Target, a phage protein from Vagococcus (possibly a single domain of it): MNNEEINLNQLLLEKNMLTGALEGLAAFVSDHISKENVLMQDVSALHGLIYGIQLMAEAHGDNLDKYELKLIEEKRNK

Starting design, an 87-residue minibinder: EEKEEEELKIETIDLREFYEKVLEILKLWLELLEKLEEEHHKGGKGDDDDEEDELEELLDRLLKLLKRFIKRSKEKRERAEERAEER

The two are predicted to dock like this:
């Protein structure tokens, strides 16, 4: 069988995890930031959430880059 | 062969578009974060007139954008799962 179900399935899992992380960001903002004055501890928590999701997205982008290269190289090597 | 290759290419393009939209969304939120930090840094001046209203409106717009993106991502996943199950 081909390798694509493992690699593509991993990319789809990462997409679902990023979507869930973004959902957590939306919930945090709704509960803590959009109500009243913003506290410095809420700004720090928001920064941490955004940074963590950014790291997840960058790792996903690296895997996506590798997957795209793999498809190109498999076509060339045939 | 030609049809299966086309579908894989389309899925890869969709994954790339999702990733780029995530980066754009995070960039907008980082810009909002900088504005929130500026307002807090000016805390000794902390008047709650029109300036806070503009920041709250921006926050509300970014939140709606984020929720709409999440909804679209979930709908695409459900359709993909139904298609795989029909085998």
């Amino acid at each position: 069988m081909n390798n694509e179900e493992i690699n593509l399935n991993q990319l789809l899992l990462e997409k679902n995890m990023l979507t869930g992380a973004l959902e957590g960001l939306a919930a945090f903002v709704s509960d803590h930031i959009s109500k009243e004055n913003v506290l410095m501890q809420d700004v720090s928590a928001l920064h941490g959430l955004i940074y963590g999701i950014q790291l997840m997205a960058e790792a996903h982008g690296d895997n996506l880059d590798k997957y795209e290269l793999k498809l190109i190289e498999e076509k060339r090597n045939k | 062969e030609e049809k299966e290759e086309e579908e894989l290419k389309i899925e890869t393009i969709d994954l790339r578009e999702f990733y780029e939209k995530v980066l754009e969304i995070l960039k907008l939120w980082l810009e909002l974060l900088e504005k929130l930090e500026e307002e807090h840094h000016k805390g000794g001046k902390g008047d709650d007139d029109d300036e806070e209203d503009e920041l709250e409106e921006l926050l509300d717009r970014l939140l709606k954008l984020l929720k709409r993106f999440i909804k679209r991502s979930k709908e695409k996943r459900e359709r993909a799962e139904e298609r795989a199950e029909e085998r």

The site is a largely helical surface with a hydrophobic middle, including target Leu22, Leu25, Val29, Ile50 and Ile53, bordered by polar and charged residues. The binder lays two helices along it. Helix 1 runs from target Leu8 and Glu68 to Met40, and helix 2 returns from target Ser34 to Asn16. All structures and outcomes here are computed predictions, untested by experiment.

Substitutions are always in the binder. Each round is compared with the parent sequence, the best design up to that point.

## Round 1

If we introduce leucine 15 to asparagine, lysine 67 to arginine and isoleucine 70 to methionine, we see far looser predicted binding. The variant cannot be placed reliably on the target, so its contacts are unknown. In the parent, Leu15 lies against target Leu11, Lys15 and Leu64, Ile70 meets target Leu22 and Glu23, and Lys67 is peripheral. A polar amide among leucines is a plausible cause.

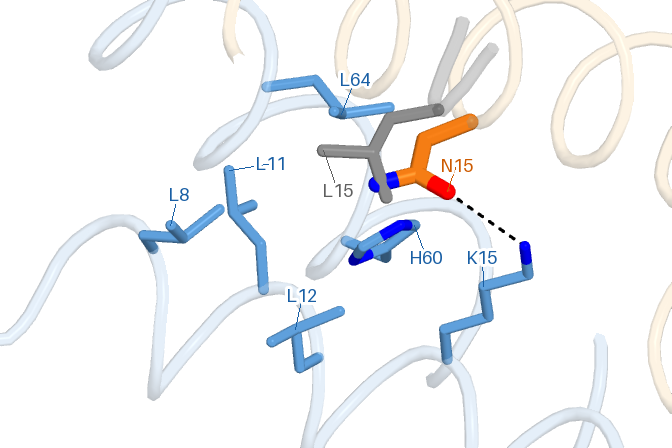
Leucine 15 to asparagine near target Leu11, Lys15 and Leu64, with the old side chain gray, the new one orange and target residues blue. Each close-up shows one of several predicted models, with close polar atoms joined by dashes; the description keeps to bonds found in a majority of the models.

## Round 2

Predicted affinity following threonine 12 to arginine, leucine 15 to methionine and glutamate 37 to methionine turns out lower. Arg12 turns a contact with target Glu68 into a salt bridge and reaches Tyr67 and Leu71. Met15 trades target Lys15 for Leu8 and Leu12, while Met37 stays on target Val43. Binder Tyr19 loses target His60, but the contacts otherwise look favorable and do not explain the decline.

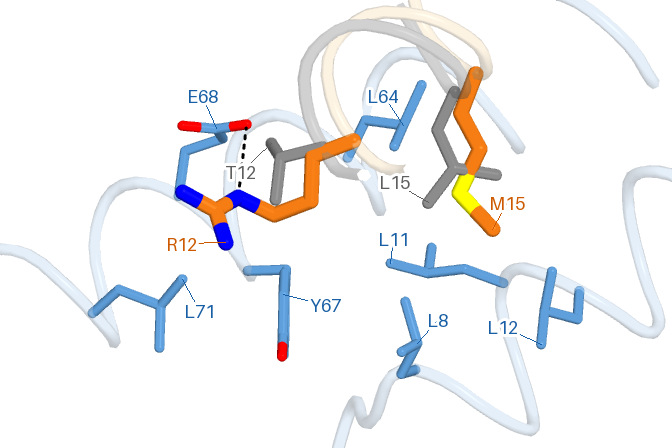
Leucine 15 to methionine and threonine 12 to arginine, with target Leu8, Leu11, Leu12, Tyr67, Glu68 and Leu71.

## Round 3

With leucine 26 to phenylalanine and leucine 33 to valine, the modelled binder holds the target less firmly. Phe26 keeps target Ile53 and Gln54 and adds Leu22 and Ile50. Val33 keeps target Leu46 and His47. The ring may crowd the middle of the interface, or the shorter valine may fill its space less well.

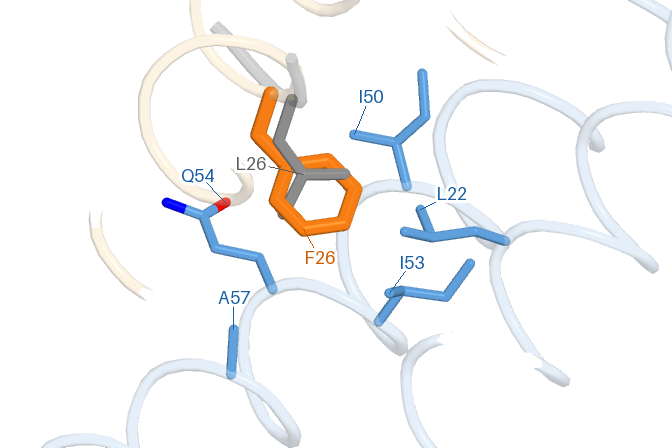
Leucine 26 to phenylalanine among target Leu22, Ile50, Ile53 and Gln54.

## Round 4

Introducing leucine 63 to arginine and lysine 67 to arginine gives looser predicted binding. Leu63, on helix 2, covers target Ala26 and Val29, whereas Arg63 retains only Val29. Position 67 remains marginal, near target Ser30. The likelier cost is a charged group replacing leucine over a nonpolar patch.

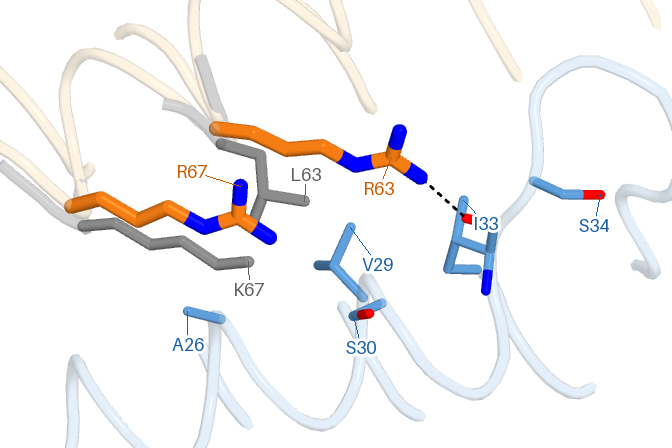
Leucine 63 and lysine 67 each to arginine, beside target Ala26, Val29 and Ser30.

## Round 5

Computed affinity after glutamate 5 to methionine and tryptophan 29 to leucine is essentially unchanged, so the parent stays. Position 5 loses a faint contact with target Lys75. Leu29 gives up target Val29 but keeps Leu25 and Ile50, suggesting that a smaller hydrophobic side chain can serve this central position.

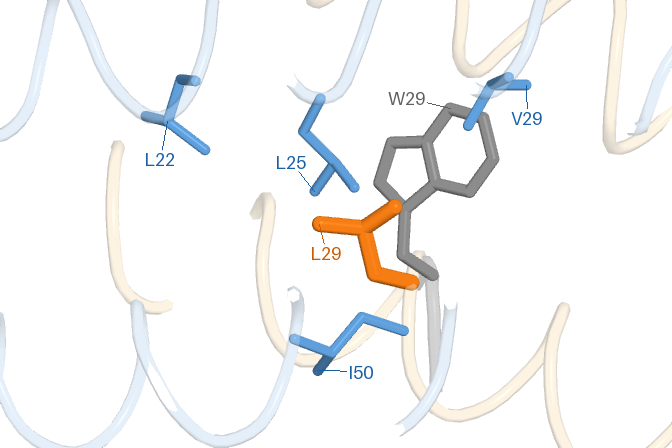
Tryptophan 29 to leucine, with target Leu25, Val29 and Ile50.

## Round 6

With phenylalanine 18 to tryptophan and leucine 30 to alanine, the binder is predicted to hold the target more firmly. Trp18 presents a broader ring to the same target residues, Lys15 and Leu18, while Ala30 largely withdraws from target Ile50. Elsewhere, binder Tyr19 gains a hydrogen bond to the backbone of target Ala57, and Thr12 reaches target Tyr67 and Leu71, although Leu15 and Ser73 lose contacts. Helix 1 may settle better, through either substitution or both. This design becomes the parent sequence.

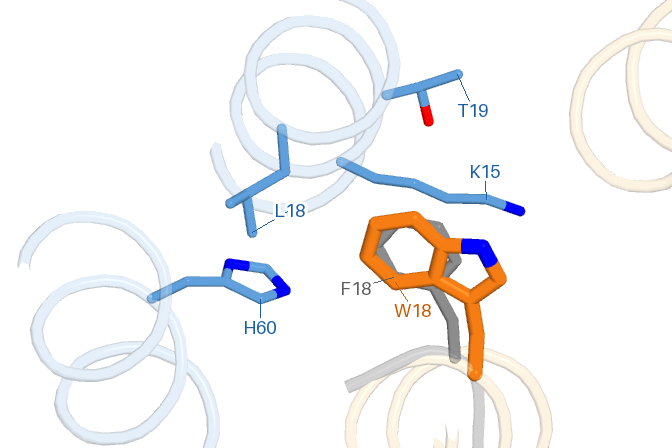
Phenylalanine 18 to tryptophan beside target Lys15 and Leu18.

## Round 7

If we introduce lysine 9 to asparagine, leucine 26 to methionine and arginine 77 to phenylalanine, predicted binding loosens. Asn9 removes a like charge near target Lys75, and Met26 adds target Leu25 to its partners. However, Phe77 cannot keep arginine's hydrogen bond to target Asn16 and moves onto Lys15. The bond from binder Tyr19 to target Ala57 also disappears, and these losses may outweigh the gains.

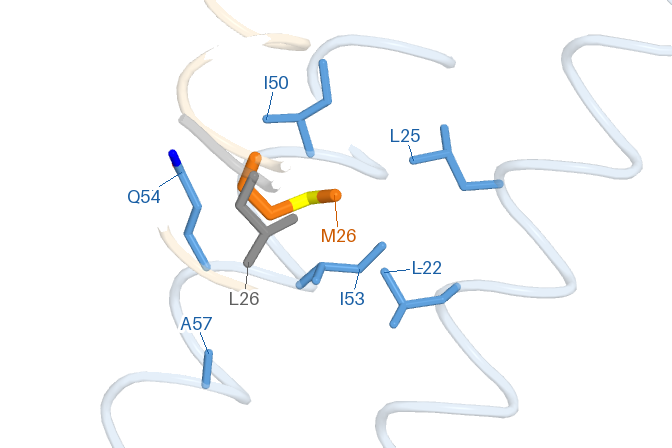
Leucine 26 to methionine, with target Leu25, Ile53 and Gln54.

## Round 8

Predicted affinity following arginine 16 to methionine, tryptophan 18 to phenylalanine and leucine 66 to aspartate is far lower. Met16 still touches target Leu64 but forfeits the salt bridges to Asp65 and Glu68. Asp66 loses target Leu25 and Ala26 and puts a carboxylate against Leu22. Either could be costly. Phe18 keeps the same partners, though binder Tyr19 again loses its backbone hydrogen bond.

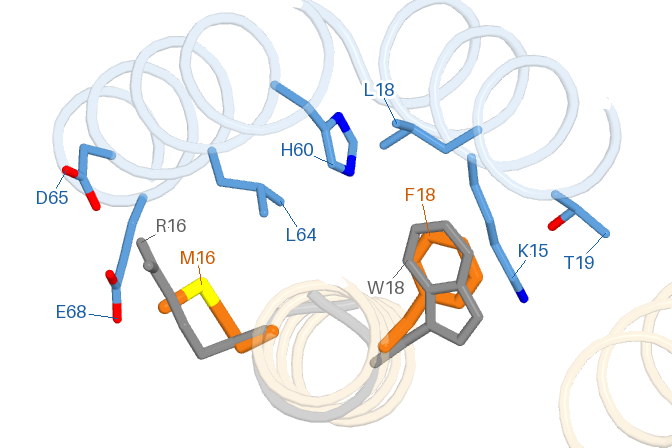
Tryptophan 18 to phenylalanine and arginine 16 to methionine, with target Lys15, Leu18, Leu64, Asp65 and Glu68.

## Round 9

With leucine 8 to lysine and isoleucine 70 to asparagine, the modelled binder holds about as firmly, and neither is retained. Lys8 settles against target Leu8, which the leucine only grazes. Asn70 keeps target Leu22 and Glu23 and adds a hydrogen bond to the Leu22 backbone, which may offset its smaller nonpolar surface.

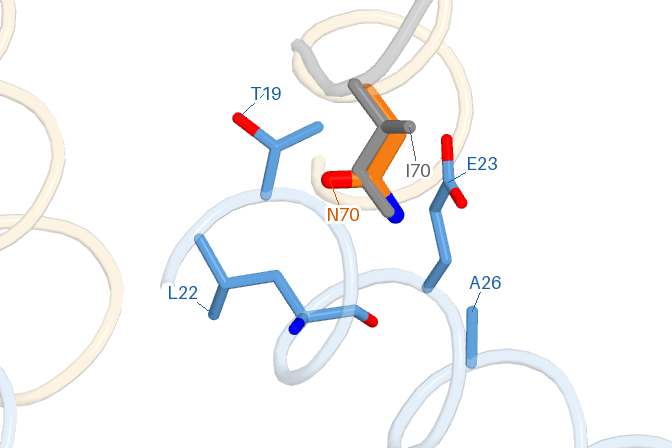
Isoleucine 70 to asparagine beside target Leu22 and Glu23.

## Round 10

Introducing tyrosine 19 to threonine, histidine 40 to isoleucine and lysine 74 to histidine loosens predicted binding. Thr19 forms a hydrogen bond to target His60, but loses the one to Ala57 and no longer reaches Gly61 or Leu64. A flat ring probably suits the exposed helix surface around the glycine. Ile40 loses target Leu39, and His74 gives up the salt bridge to target Glu23, so the cost may be shared.

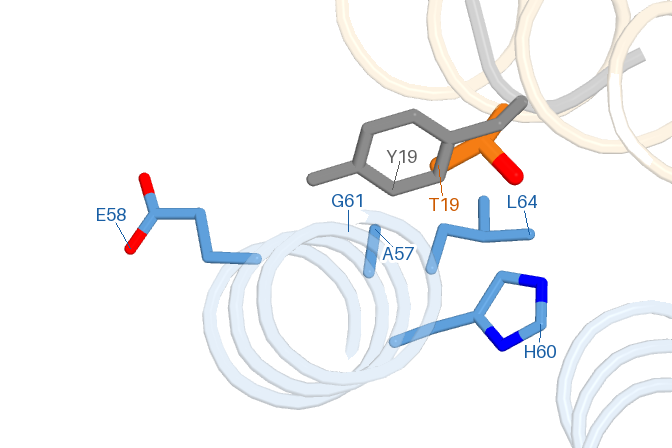
Tyrosine 19 to threonine, with target Ala57, His60, Gly61 and Leu64.

## Round 11

Computed affinity after glutamate 2 to aspartate, leucine 23 to glutamine and glutamate 56 to tyrosine turns out higher. Position 2 stays off the target, and position 23 still only brushes the region of target Ala57. Tyr56, unlike the glutamate, rests against Ser34 and Lys35 in a target loop. Binder Glu52 also meets that lysine and Asp53 forms a salt bridge with it, while Leu59 loses target Ser34. This new patch is the likeliest source of the gain, though it is not tested alone. All three substitutions pass into the parent sequence.

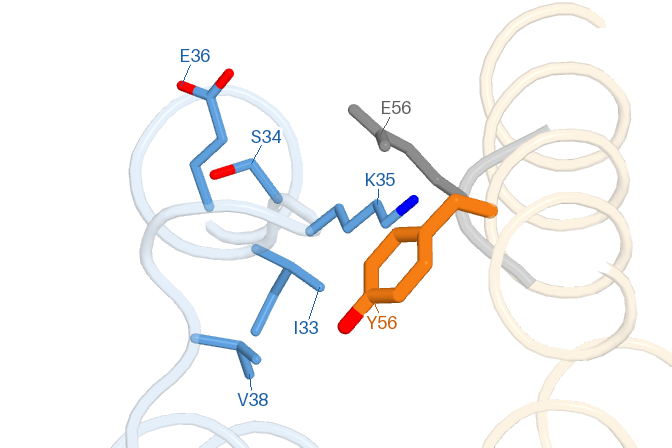
Glutamate 56 to tyrosine beside target Ser34 and Lys35.

## Round 12

With isoleucine 70 to methionine and arginine 77 to histidine, the predicted hold on the target weakens. Met70 keeps target Leu22 and Glu23, although neighboring Phe69 loses Leu22. The shorter His77 no longer reaches target Asn16. As in round 7, losing that hydrogen bond accompanies a decline, suggesting that arginine's length matters.

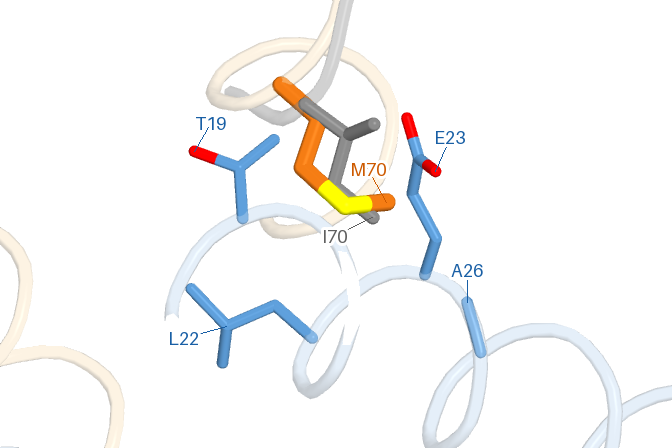
Isoleucine 70 to methionine, with target Leu22 and Glu23.

## Round 13

If we introduce histidine 41 to lysine and glutamate 86 to alanine, predicted binding stays about steady. Neither position engages the target consistently before or after, and the parent is kept.

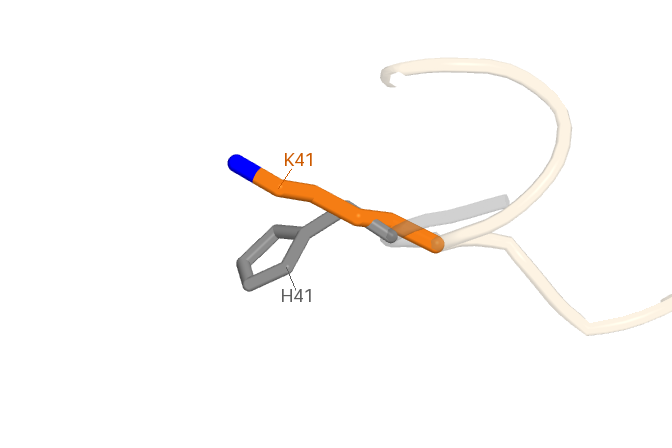
Histidine 41 to lysine, with no target residue near enough to draw.

## Round 14

Predicted affinity following glutamate 37 to asparagine and leucine 59 to isoleucine is little changed. Asn37 loses the hydrogen bond to target His47, and Ile59 keeps target Ile33 but not Val29. New contacts from binder Leu36, Tyr56 and Lys67 may compensate. The parent stays.

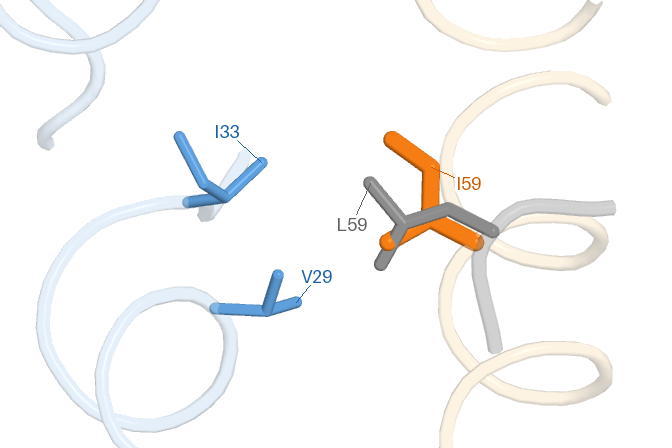
Leucine 59 to isoleucine, with target Val29 and Ile33.

## Round 15

With glutamate 11 to lysine, threonine 12 to leucine and aspartate 49 to serine, the modelled grip is about the same, and none is retained. Lys11 draws back from target Leu8, Leu12 keeps target Tyr67 but loses Glu68 and Leu71, and Ser49 loses a faint contact with target Lys35. In possible compensation, binder Leu8 takes up target Leu71 and Glu5 pairs with target Lys75.

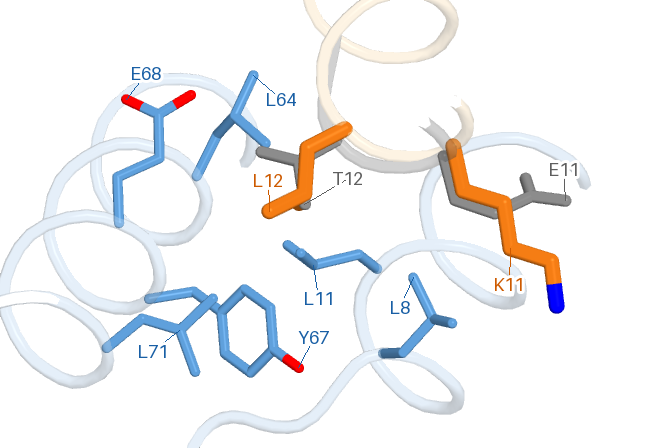
Threonine 12 to leucine and glutamate 11 to lysine, with target Leu8, Tyr67, Glu68 and Leu71.

## Round 16

Introducing only threonine 12 to leucine and aspartate 49 to serine leaves predicted binding about steady, and the parent stays. Leu12 again keeps just target Tyr67, and the same compensating contacts appear. Comparison with round 15 suggests that the charge at binder position 11 matters little.

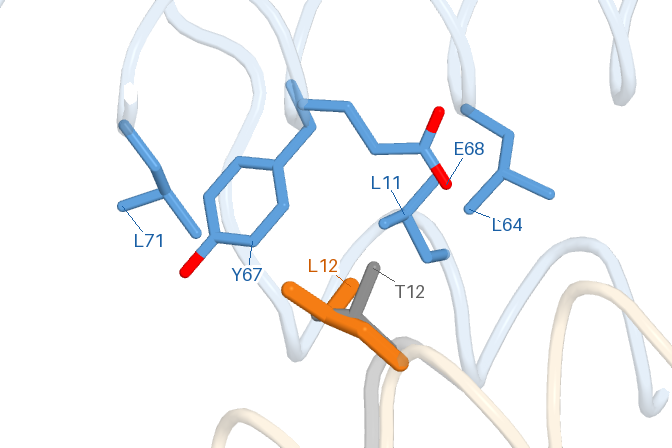
Threonine 12 to leucine near target Tyr67, Glu68 and Leu71.

## Round 17

Computed affinity after glutamate 11 to aspartate, leucine 36 to glutamine and tyrosine 56 to glutamine is far lower. Asp11 keeps target Leu8, and Gln36 loses a slight contact with target Leu46. Gln56 still touches target Lys35 but loses Ser34, and binder Glu52 and Asp53 both release the lysine. The patch from round 11 thus comes apart, supporting a role for the ring, though the other substitutions may contribute.

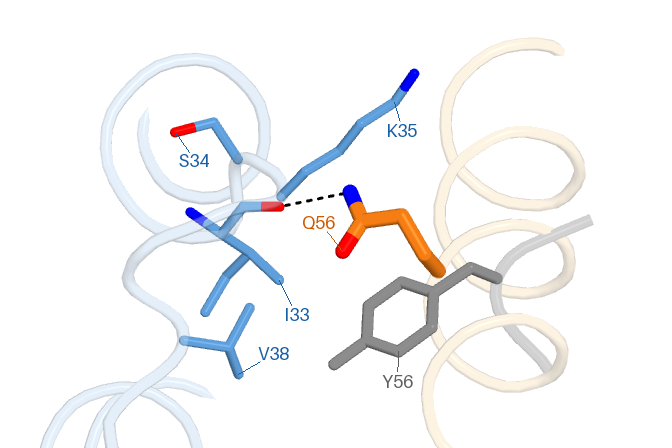
Tyrosine 56 to glutamine beside target Ser34 and Lys35.

## Round 18

With alanine 30 to asparagine, isoleucine 70 to histidine and arginine 77 to threonine, the binder is predicted to hold far less firmly. Asn30 remains marginal near target Ile50 and Gln54. His70 forms a hydrogen bond to target Glu23 but leaves Leu22, and Thr77 loses target Asn16. Binder Leu63, Leu66 and Lys67 also shed contacts, suggesting that helix 2 seats less well along much of its length.

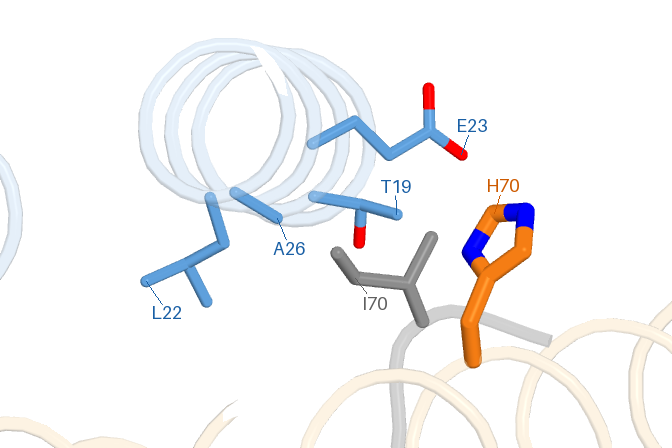
Isoleucine 70 to histidine, with target Leu22 and Glu23.

## Round 19

If we introduce histidine 40 to valine and histidine 41 to lysine, predicted binding is about unchanged. Val40 keeps target Met40 and exchanges Leu39 for Val38 and Val43, while Lys41 now reaches Met40. This end of helix 1 appears to accept different arrangements, and the parent stays.

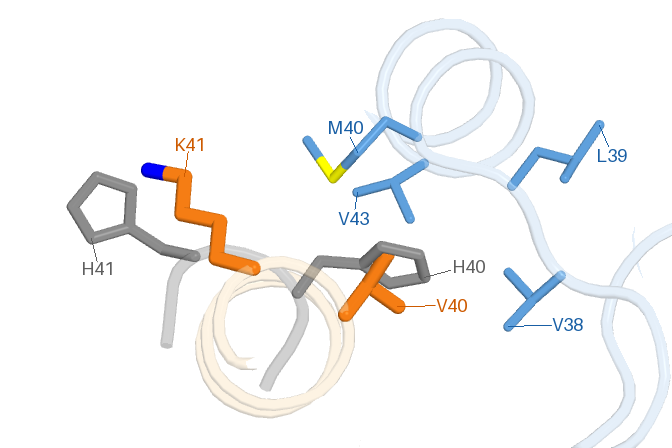
Histidine 40 to valine and histidine 41 to lysine, with target Val38, Leu39, Met40 and Val43.

## Final design and target preferences

The best design overall comes from round 11. It carries Trp18 and Ala30 from round 6 together with Asp2, Gln23 and Tyr56, and is predicted to bind better than the start, with a confidently modelled interface.

Final sequence: EDKEEEELKIETIDLREWYEKVQEILKLWAELLEKLEEEHHKGGKGDDDDEEDELYELLDRLLKLLKRFIKRSKEKRERAEERAEER

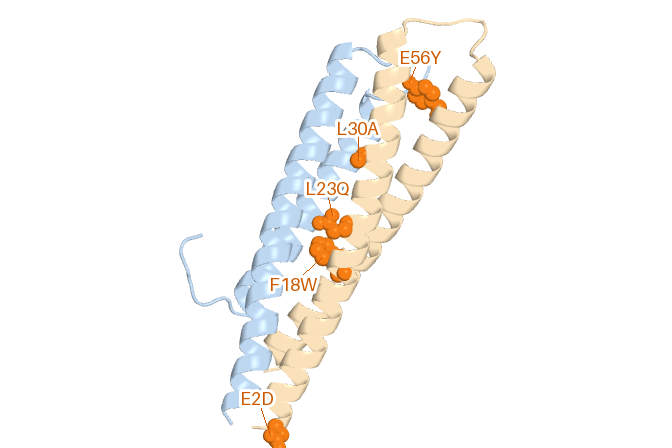
The final complex, with the target pale blue, the binder pale orange and side chains that differ from the start as orange spheres.

Because substitutions come in groups, preferences at single positions are inferences. The predictions favor a hydrophobic core, with leucines at binder positions 15, 26, 33, 63 and 66 and tryptophan or leucine at 29. Around it they favor aromatic rings: Trp18 against target Lys15 and Leu18, Tyr19 across target Ala57 to Leu64, and Tyr56 on the target loop at Ser34 and Lys35. At the rim they favor charged side chains that reach a partner: Arg16 to target Asp65 and Glu68, Asp53 to target Lys35, Lys74 to target Glu23, and Arg77 to target Asn16.

Binder positions 11, 12, 37, 40, 41 and 59 accept some variation, as does position 70 when contact with target Leu22 is preserved, although both methionine variants there fare worse. The predictions argue against polar or charged groups at 15, 63 and 66, smaller polar replacements for Tyr19 and Tyr56, and replacing Arg77. Added contacts alone, as with phenylalanine or methionine at 26, do not ensure tighter predicted binding.